# Designing a minibinder against a thioesterase

Target thioesterase: MSKQELVFEDYLFVFETVMCVRHTEIDLGQHVTIESLTALLSEARLRFLHAKGIKGINSDNQGLIIDTLQLVILSRIRVCEELLFEVGVEPIYDNGGSIVIKITRMHTGEVVAKARQHFRNYDFNLNKVIKHDNTTKEALYPHLFRL

Starting binder: SKAAEFFKAARISEKDRKKLAEALAKGTGFEDIFKEILRKTAAKLGLKLDEKLVNSLAKSAKKMAKKEEDAEEFDDLMDNYVLFGLSVAARQNQ

The predicted pose of the binder on its target:
Amino acid sequence: MSKQELVFEDYLFVFETVMCVRHTEIDLGQHVTIESLTALLSEARLRFLHAKGIKGINSDNQGLIIDTLQLVILSRIRVCEELLFEVGVEPIYDNGGSIVIKITRMHTGEVVAKARQHFRNYDFNLNKVIKHDNTTKEALYPHLFRL
Amino acid sequence: SKAAEFFKAARISEKDRKKLAEALAKGTGFEDIFKEILRKTAAKLGLKLDEKLVNSLAKSAKKMAKKEEDAEEFDDLMDNYVLFGLSVAARQNQ
């Protein structure tokens, strides 16, 4: 049980974005579906990467692909709730890493979900995983290279 | 540039890499050695470190180091952990 829970240190989170749950994102019971939650997680990740200058596939046909999702839902999420997505990155390894997301109910501060999305740096011309270059490391790490 | 300075500072010396590898093989002392490396590297850059950061990062580095069998990938991984710690410290010191 406890080994399946995600525990994230506060220093991991360096980006925030807010999204409201829309009627298209719920089931007949008026709670967000896991499919829609996964899509919201992807949106939060892409906003984070975009803010860091990682805007999809680069001119060398390389980009970050997701190969694993860990998701823990701690509370049911209803239509029209405003959710705070706190996004960060764990220490990377040479060819990949993990984007971490904590989702909080805006009006109460209750943590409703946590996720880890594992990514790999991928070369679409070579069809293989590659090592990060310094540009990618600079973009992903908190404030080291933006001062 | 500051980026080059931090990349250079995060490169663990050959002496310290041997200490880390030996501690990992013995099963003891790895976290303390990693913390020492991070603290002295941050001191060279004038960065103050939060002890919760130091403790949690050392624990995470040990866990990930145990999974890595390739010596070059181990060295790169440890350098990346130091760089991460420095980047968090730089943000916290702002």
């Amino acid at each position: 049980m406890s080994k399946q829970e995600l525990v994230f240190e506060d220093y991991l989170f360096v980006f925030e974005t807010v999204m409201c749950v829309r009627h298209t994102e719920i089931d007949l019971g008026q709670h967000v579906t896991i499919e829609s939650l996964t899509a919201l997680l992807s949106e939060a990740r892409l906003r984070f990467l975009h803010a860091k200058g990682i805007k999809g596939i680069n001119s060398d046909n390389q980009g970050l692909i997701i190969d694993t999702l860990q998701l823990v839902i701690l509370s049911r999420i209803r239509v029209c709730e405003e959710l705070l997505f706190e996004v960060g990155v764990e220490p990377i390894y040479d060819n990949g890493g993990s984007i971490v997301i904590k989702i909080t109910r805006m009006h109460t501060g209750e943590v409703v979900a946590k996720a880890r999305q594992h990514f790999r740096n991928y070369d679409f011309n070579l069809n293989k995983v590659i090592k990060h270059d310094n540009t990618t490391k600079e973009a992903l790490y908190p404030h080291l290279f933006r001062l | 540039s500051k980026a080059a300075e931090f990349f250079k500072a995060a490169r663990i010396s050959e002496k310290d890499r041997k200490k880390l590898a030996e501690a990992l093989a013995k099963g003891t002392g790895f976290e303390d050695i990693f913390k020492e490396i991070l603290r002295k590297t941050a001191a060279k850059l004038g960065l103050k470190l939060d002890e919760k950061l130091v403790n949690s990062l050392a624990k995470s580095a040990k866990k990930m180091a145990k999974k890595e069998e390739d010596a070059e990938e181990f060295d790169d991984l440890m350098d990346n952990y130091v760089l991460f710690g420095l980047s968090v410290a730089a943000r916290q010191n702002q």

All structures and binding effects here are predicted by computation, and none is measured.

## A3S/F6Y/D16N/E68M

Q: What do A3S/F6Y/D16N/E68M do to the starting binder?

A: Computed binding goes up, making this variant the parent sequence, on which further changes build. In helix 1, S3 trades alanine's contact with target F145 for a hydrogen bond to target E138, while Y6 loses hold of target L144. Positions 16 and 68 make no lasting contact. The new bond may help, but its effect is not isolated.

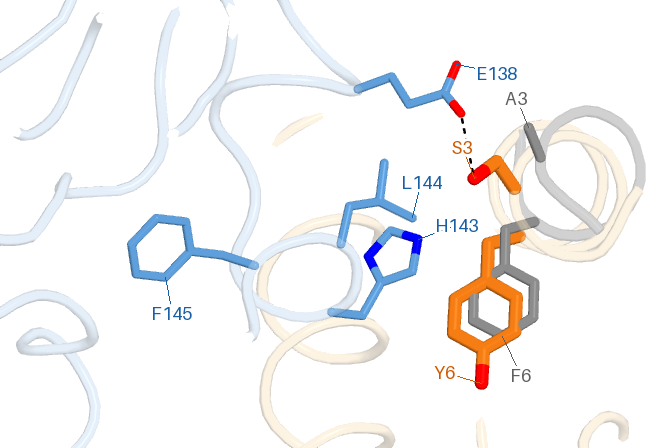
A3S and F6Y near target E138, L144 and F145, with old side chains gray, new ones orange and target residues blue. These views use one predicted model apiece and draw its polar contacts as dashes; the text goes by what most predictions agree on, which may be fewer bonds.

## N80V/F84R/R91E/Q92P

Q: How does helix 5 take N80V/F84R/R91E/Q92P?

A: Computed binding goes down sharply, and no reliable complex emerges. Binder N80 hydrogen-bonds to target I92, K137 and Y141, which valine's side chain cannot do. Arginine puts a charge where F84 nestles among target Y11, L12, P91 and Y141, and proline may disrupt the helix.

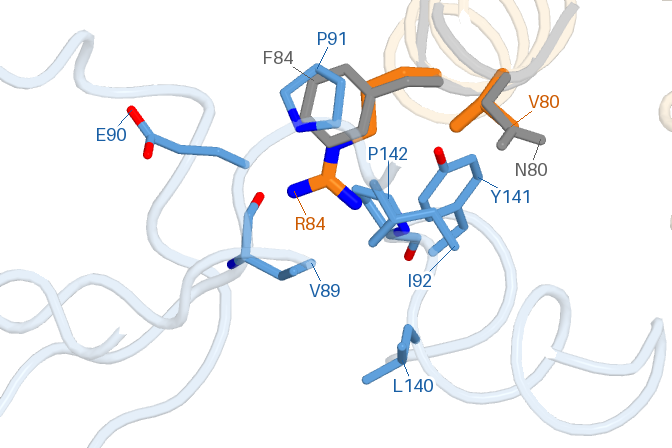
F84R and N80V overlaid on the parent's pose, near target P91, I92 and Y141.

## Y81H

Q: What follows from Y81H alone, in helix 5?

A: Computed binding goes up, and the change is kept. Histidine rests against target P91 as tyrosine did, and binder F84 now also reaches target V89. Perhaps the smaller ring lets the helix settle better.

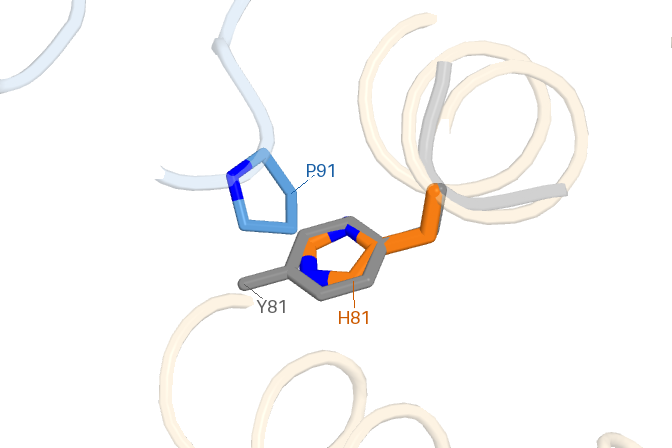
Y81H beside target P91.

## S3A/F7Y/H81Y

Q: What if two reversions accompany a helix 1 change, in S3A/F7Y/H81Y?

A: Computed binding goes down steeply. A3 cannot hydrogen-bond to target E138. Y7 bonds to the backbone of target N134 but loses phenylalanine's contact with K137, and the salt bridge from binder D76 to target K131 disappears. Undoing the favorable Y81H probably contributes too.

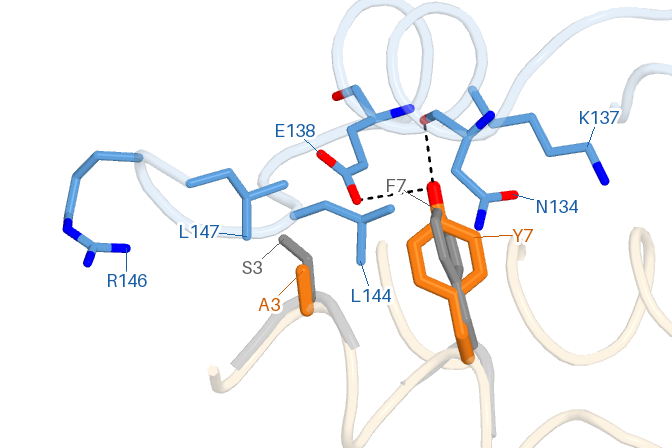
F7Y and S3A near target N134, K137 and E138.

## S56M/S60M/E72Q/L77F

Q: How do S56M/S60M/E72Q/L77F fare, in helices 4 and 5?

A: Computed binding goes far down, with the binder's placement uncertain. The changes remove S56's hydroxyl, which bonds to target Y11, and E72's charge, which pairs with target K131. Added bulk near target P91 and Y93 may also crowd the interface.

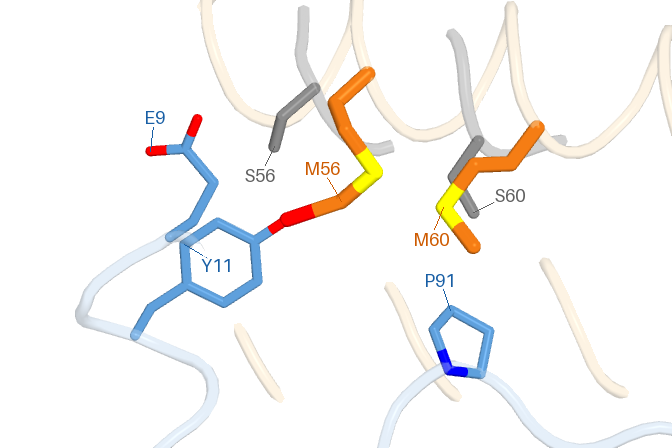
S56M and S60M near target E9, Y11 and P91.

## F7N/S60G/N80Q/F84E

Q: What is the effect of F7N/S60G/N80Q/F84E, spread over three helices?

A: There is a large drop in computed binding and no trustworthy pose. Polar groups replace the rings of binder F7, which lies along target N134, K137 and E138, and F84, which fills a largely hydrophobic patch. Glutamine may also be too long for N80's hydrogen bonds.

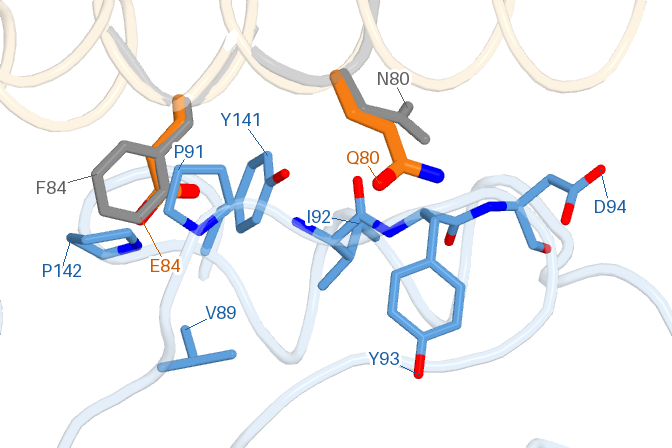
F84E and N80Q superimposed on the parent's pose, near target P91, I92 and Y141.

## K2M/E73D/L77E/V88I

Q: Where do K2M/E73D/L77E/V88I leave the design?

A: Computed binding goes down heavily. Binder E77 keeps leucine's contact with target Y93 and bonds to the backbone of target D94, but both it and D73 bring negative charge close to that aspartate. Repulsion is a plausible cause. I88 still meets target Y11, and M2 only grazes target L147.

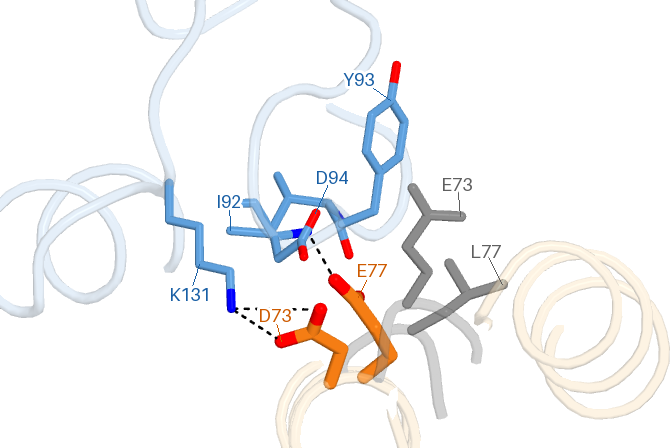
L77E and E73D near target Y93, D94 and K131.

## E72Q/V88K/R91I

Q: What comes of rearranging helix 5's charges with E72Q/V88K/R91I?

A: Computed binding goes down by a wide margin. Neutral Q72 loses the salt bridge to target K131, K88 brings a charge beside target Y11, and I91 touches target H143 instead of V14. Hydrogen bonds from binder S56 to target Y11 and binder N80 to target K137 also vanish, so the cost may be shared.

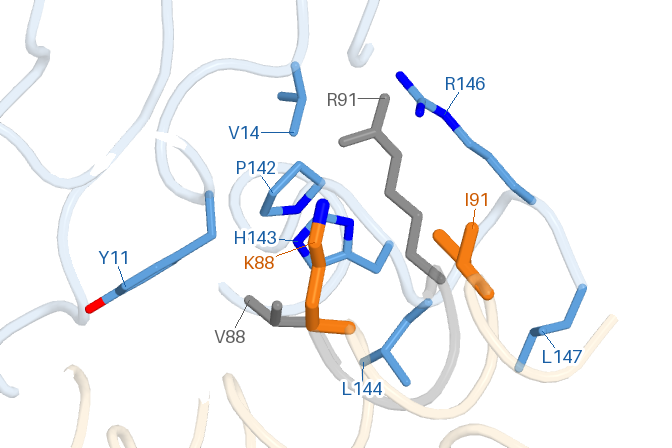
R91I and V88K near target Y11, V14 and H143.

## D75S

Q: Does D75S, in helix 5, matter?

A: Computed binding stays about level, and the parent sequence stands. Neither side chain engages the target, although binder R91 picks up a contact with target H143.

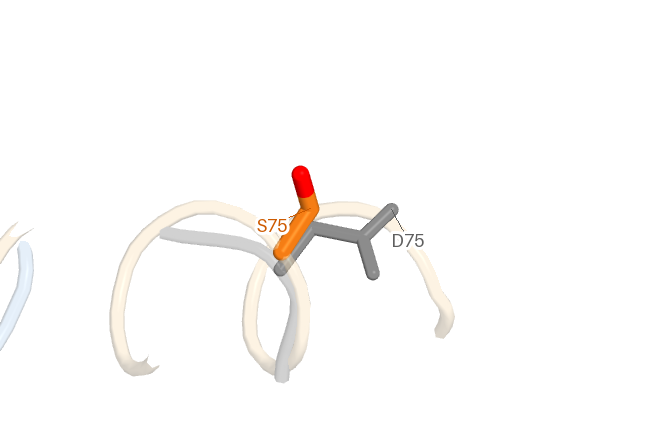
D75S, with no target residue close enough to draw.

## E22K/D75S/V88M

Q: What happens when D75S is part of E22K/D75S/V88M?

A: Computed binding goes up, and all three changes enter the parent sequence. Longer, flexible M88 keeps valine's contact with target Y11 and extends to P142, while binder Q94 gains a hydrogen bond to target H143. With D75S neutral alone and position 22 off the interface, methionine is the likeliest contributor, though it is never tested singly.

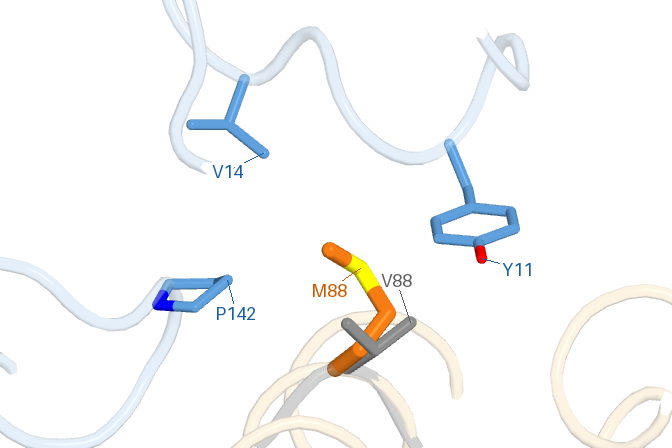
V88M near target Y11, V14 and P142.

## K67D/E73D/M88A/A90L

Q: How does the new parent respond to K67D/E73D/M88A/A90L?

A: Computed binding goes down markedly. A88 loses target Y11 and only brushes P142, while D73 again puts like charge near target D94. These effects may outweigh L90's added contact with target F145. Position 67 remains clear of the target.

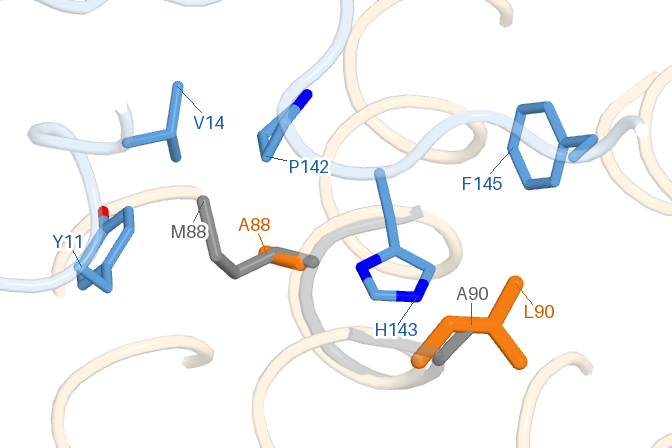
M88A and A90L near target Y11, P142, H143 and F145.

## K67E

Q: What does the charge reversal K67E do in helix 4?

A: Computed binding hardly moves, and the change is not kept. Neither lysine nor glutamate holds on to the target. Binder R91 and Q94 lose interactions with target H143, suggesting that these matter little.

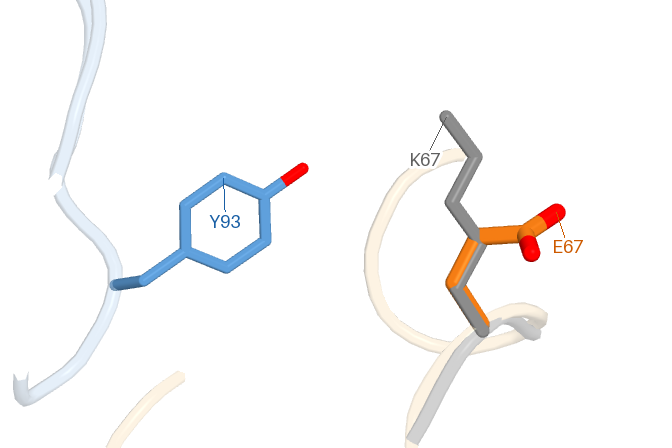
K67E with target Y93.

## F7Y/L57R/H81Y

Q: What is the result of F7Y/L57R/H81Y?

A: Computed binding goes a long way down, leaving no dependable pose. A hydroxyl is added to binder F7, arginine replaces a leucine at the fringe of target Y11 and P91, and the favorable H81 is lost. Any of these could contribute.

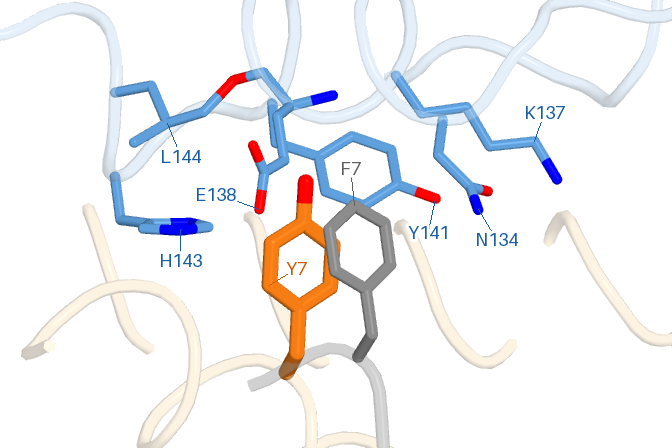
F7Y near target N134, K137, E138 and L144.

## F7Y/K52A/E73L

Q: And F7Y/K52A/E73L, in helices 1, 4 and 5?

A: Computed binding goes down substantially. Y7 again bonds to the backbone of target N134, but loses contact with L144. A52 gives up lysine's salt bridge to target E9, and position 73 still only skims target D94. The new hydrogen bond apparently cannot offset the losses.

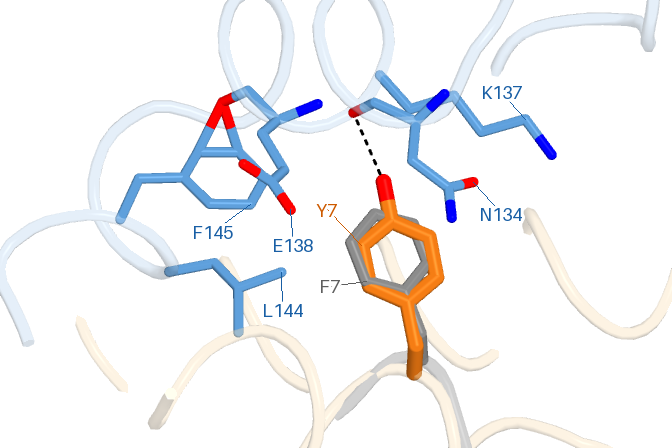
F7Y beside target N134, K137, E138 and L144.

## K67M/L83F/Q94E

Q: What about K67M/L83F/Q94E, reaching to the binder's last residue?

A: Computed binding goes down greatly, and the complex cannot be modelled reliably. Binder L83 fits against target Y141 and L144, where phenylalanine may be too bulky. Q94E also charges a residue that hydrogen-bonds to target H143, while position 67 has no contact to lose.

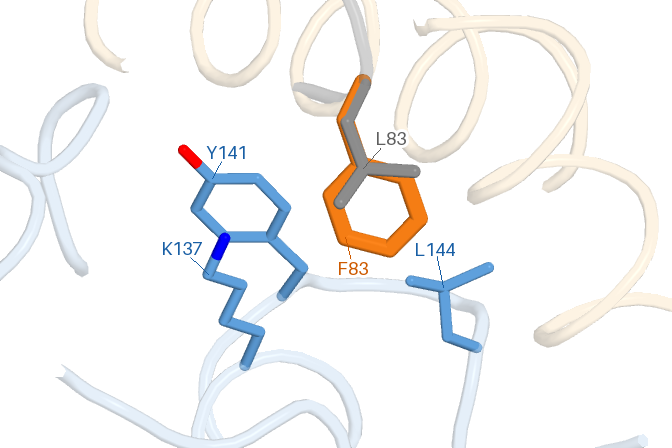
L83F placed on the parent's pose, near target K137, Y141 and L144.

## F7Y/F84I/S87T/M88F

Q: How do F7Y/F84I/S87T/M88F affect the design?

A: Computed binding goes down severely, with no credible placement. Alongside F7Y, the variant reshapes the face of helix 5 that meets target Y11, Y141 and P142. Isoleucine probably cannot fill the space of F84's ring, and T87 and F88 may crowd their neighbors.

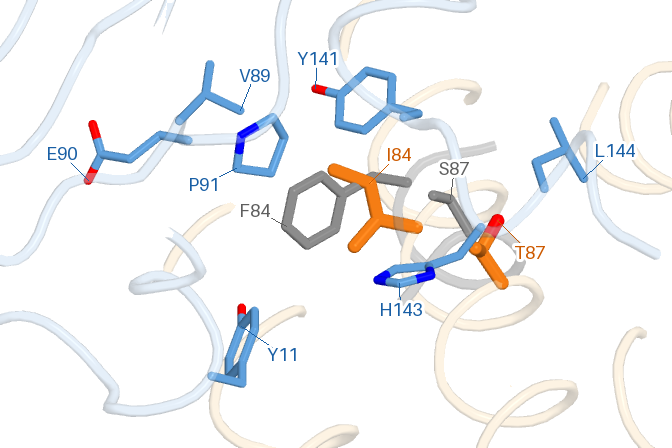
F84I and S87T near target Y11, P91 and Y141.

## What the target wants

The best design is the E22K/D75S/V88M variant, carrying A3S/F6Y/D16N/E22K/E68M/D75S/Y81H/V88M in all. Its computed binding is far above that of the starting binder, and its interface is predicted with confidence.

Final binder: SKSAEYFKAARISEKNRKKLAKALAKGTGFEDIFKEILRKTAAKLGLKLDEKLVNSLAKSAKKMAKKMEDAEEFSDLMDNHVLFGLSMAARQNQ

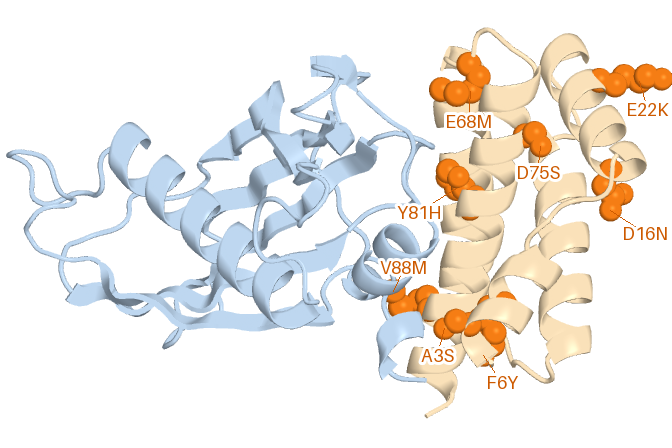
The final complex, with the target pale blue, the binder pale orange and side chains that differ from the start as orange spheres.

The predictions favor a hydrophobic face on binder helix 5: aromatic F84 among target Y11, L12, P91 and Y141, leucine at 83 against Y141 and L144, and methionine at 88 spanning Y11 and P142. Beside target P91, histidine at 81 beats tyrosine, the only gain traced to a single change. In helix 1, they favor phenylalanine at 7 along target N134, K137 and E138.

Around this core, the favored designs keep hydrogen bonds from binder S3 to target E138, S56 to Y11, and N80 to I92, K137 and Y141. Binder K52 pairs with target E9, and binder E72 and D76 with target K131. Positions 67 and 75 tolerate the single changes tried.

The predictions argue against replacing F7 or F84, enlarging L83, putting a charge or alanine at 88, removing salt bridges, and bringing more negative charge near target D94. These warnings come from combined changes, so each residue's share remains uncertain.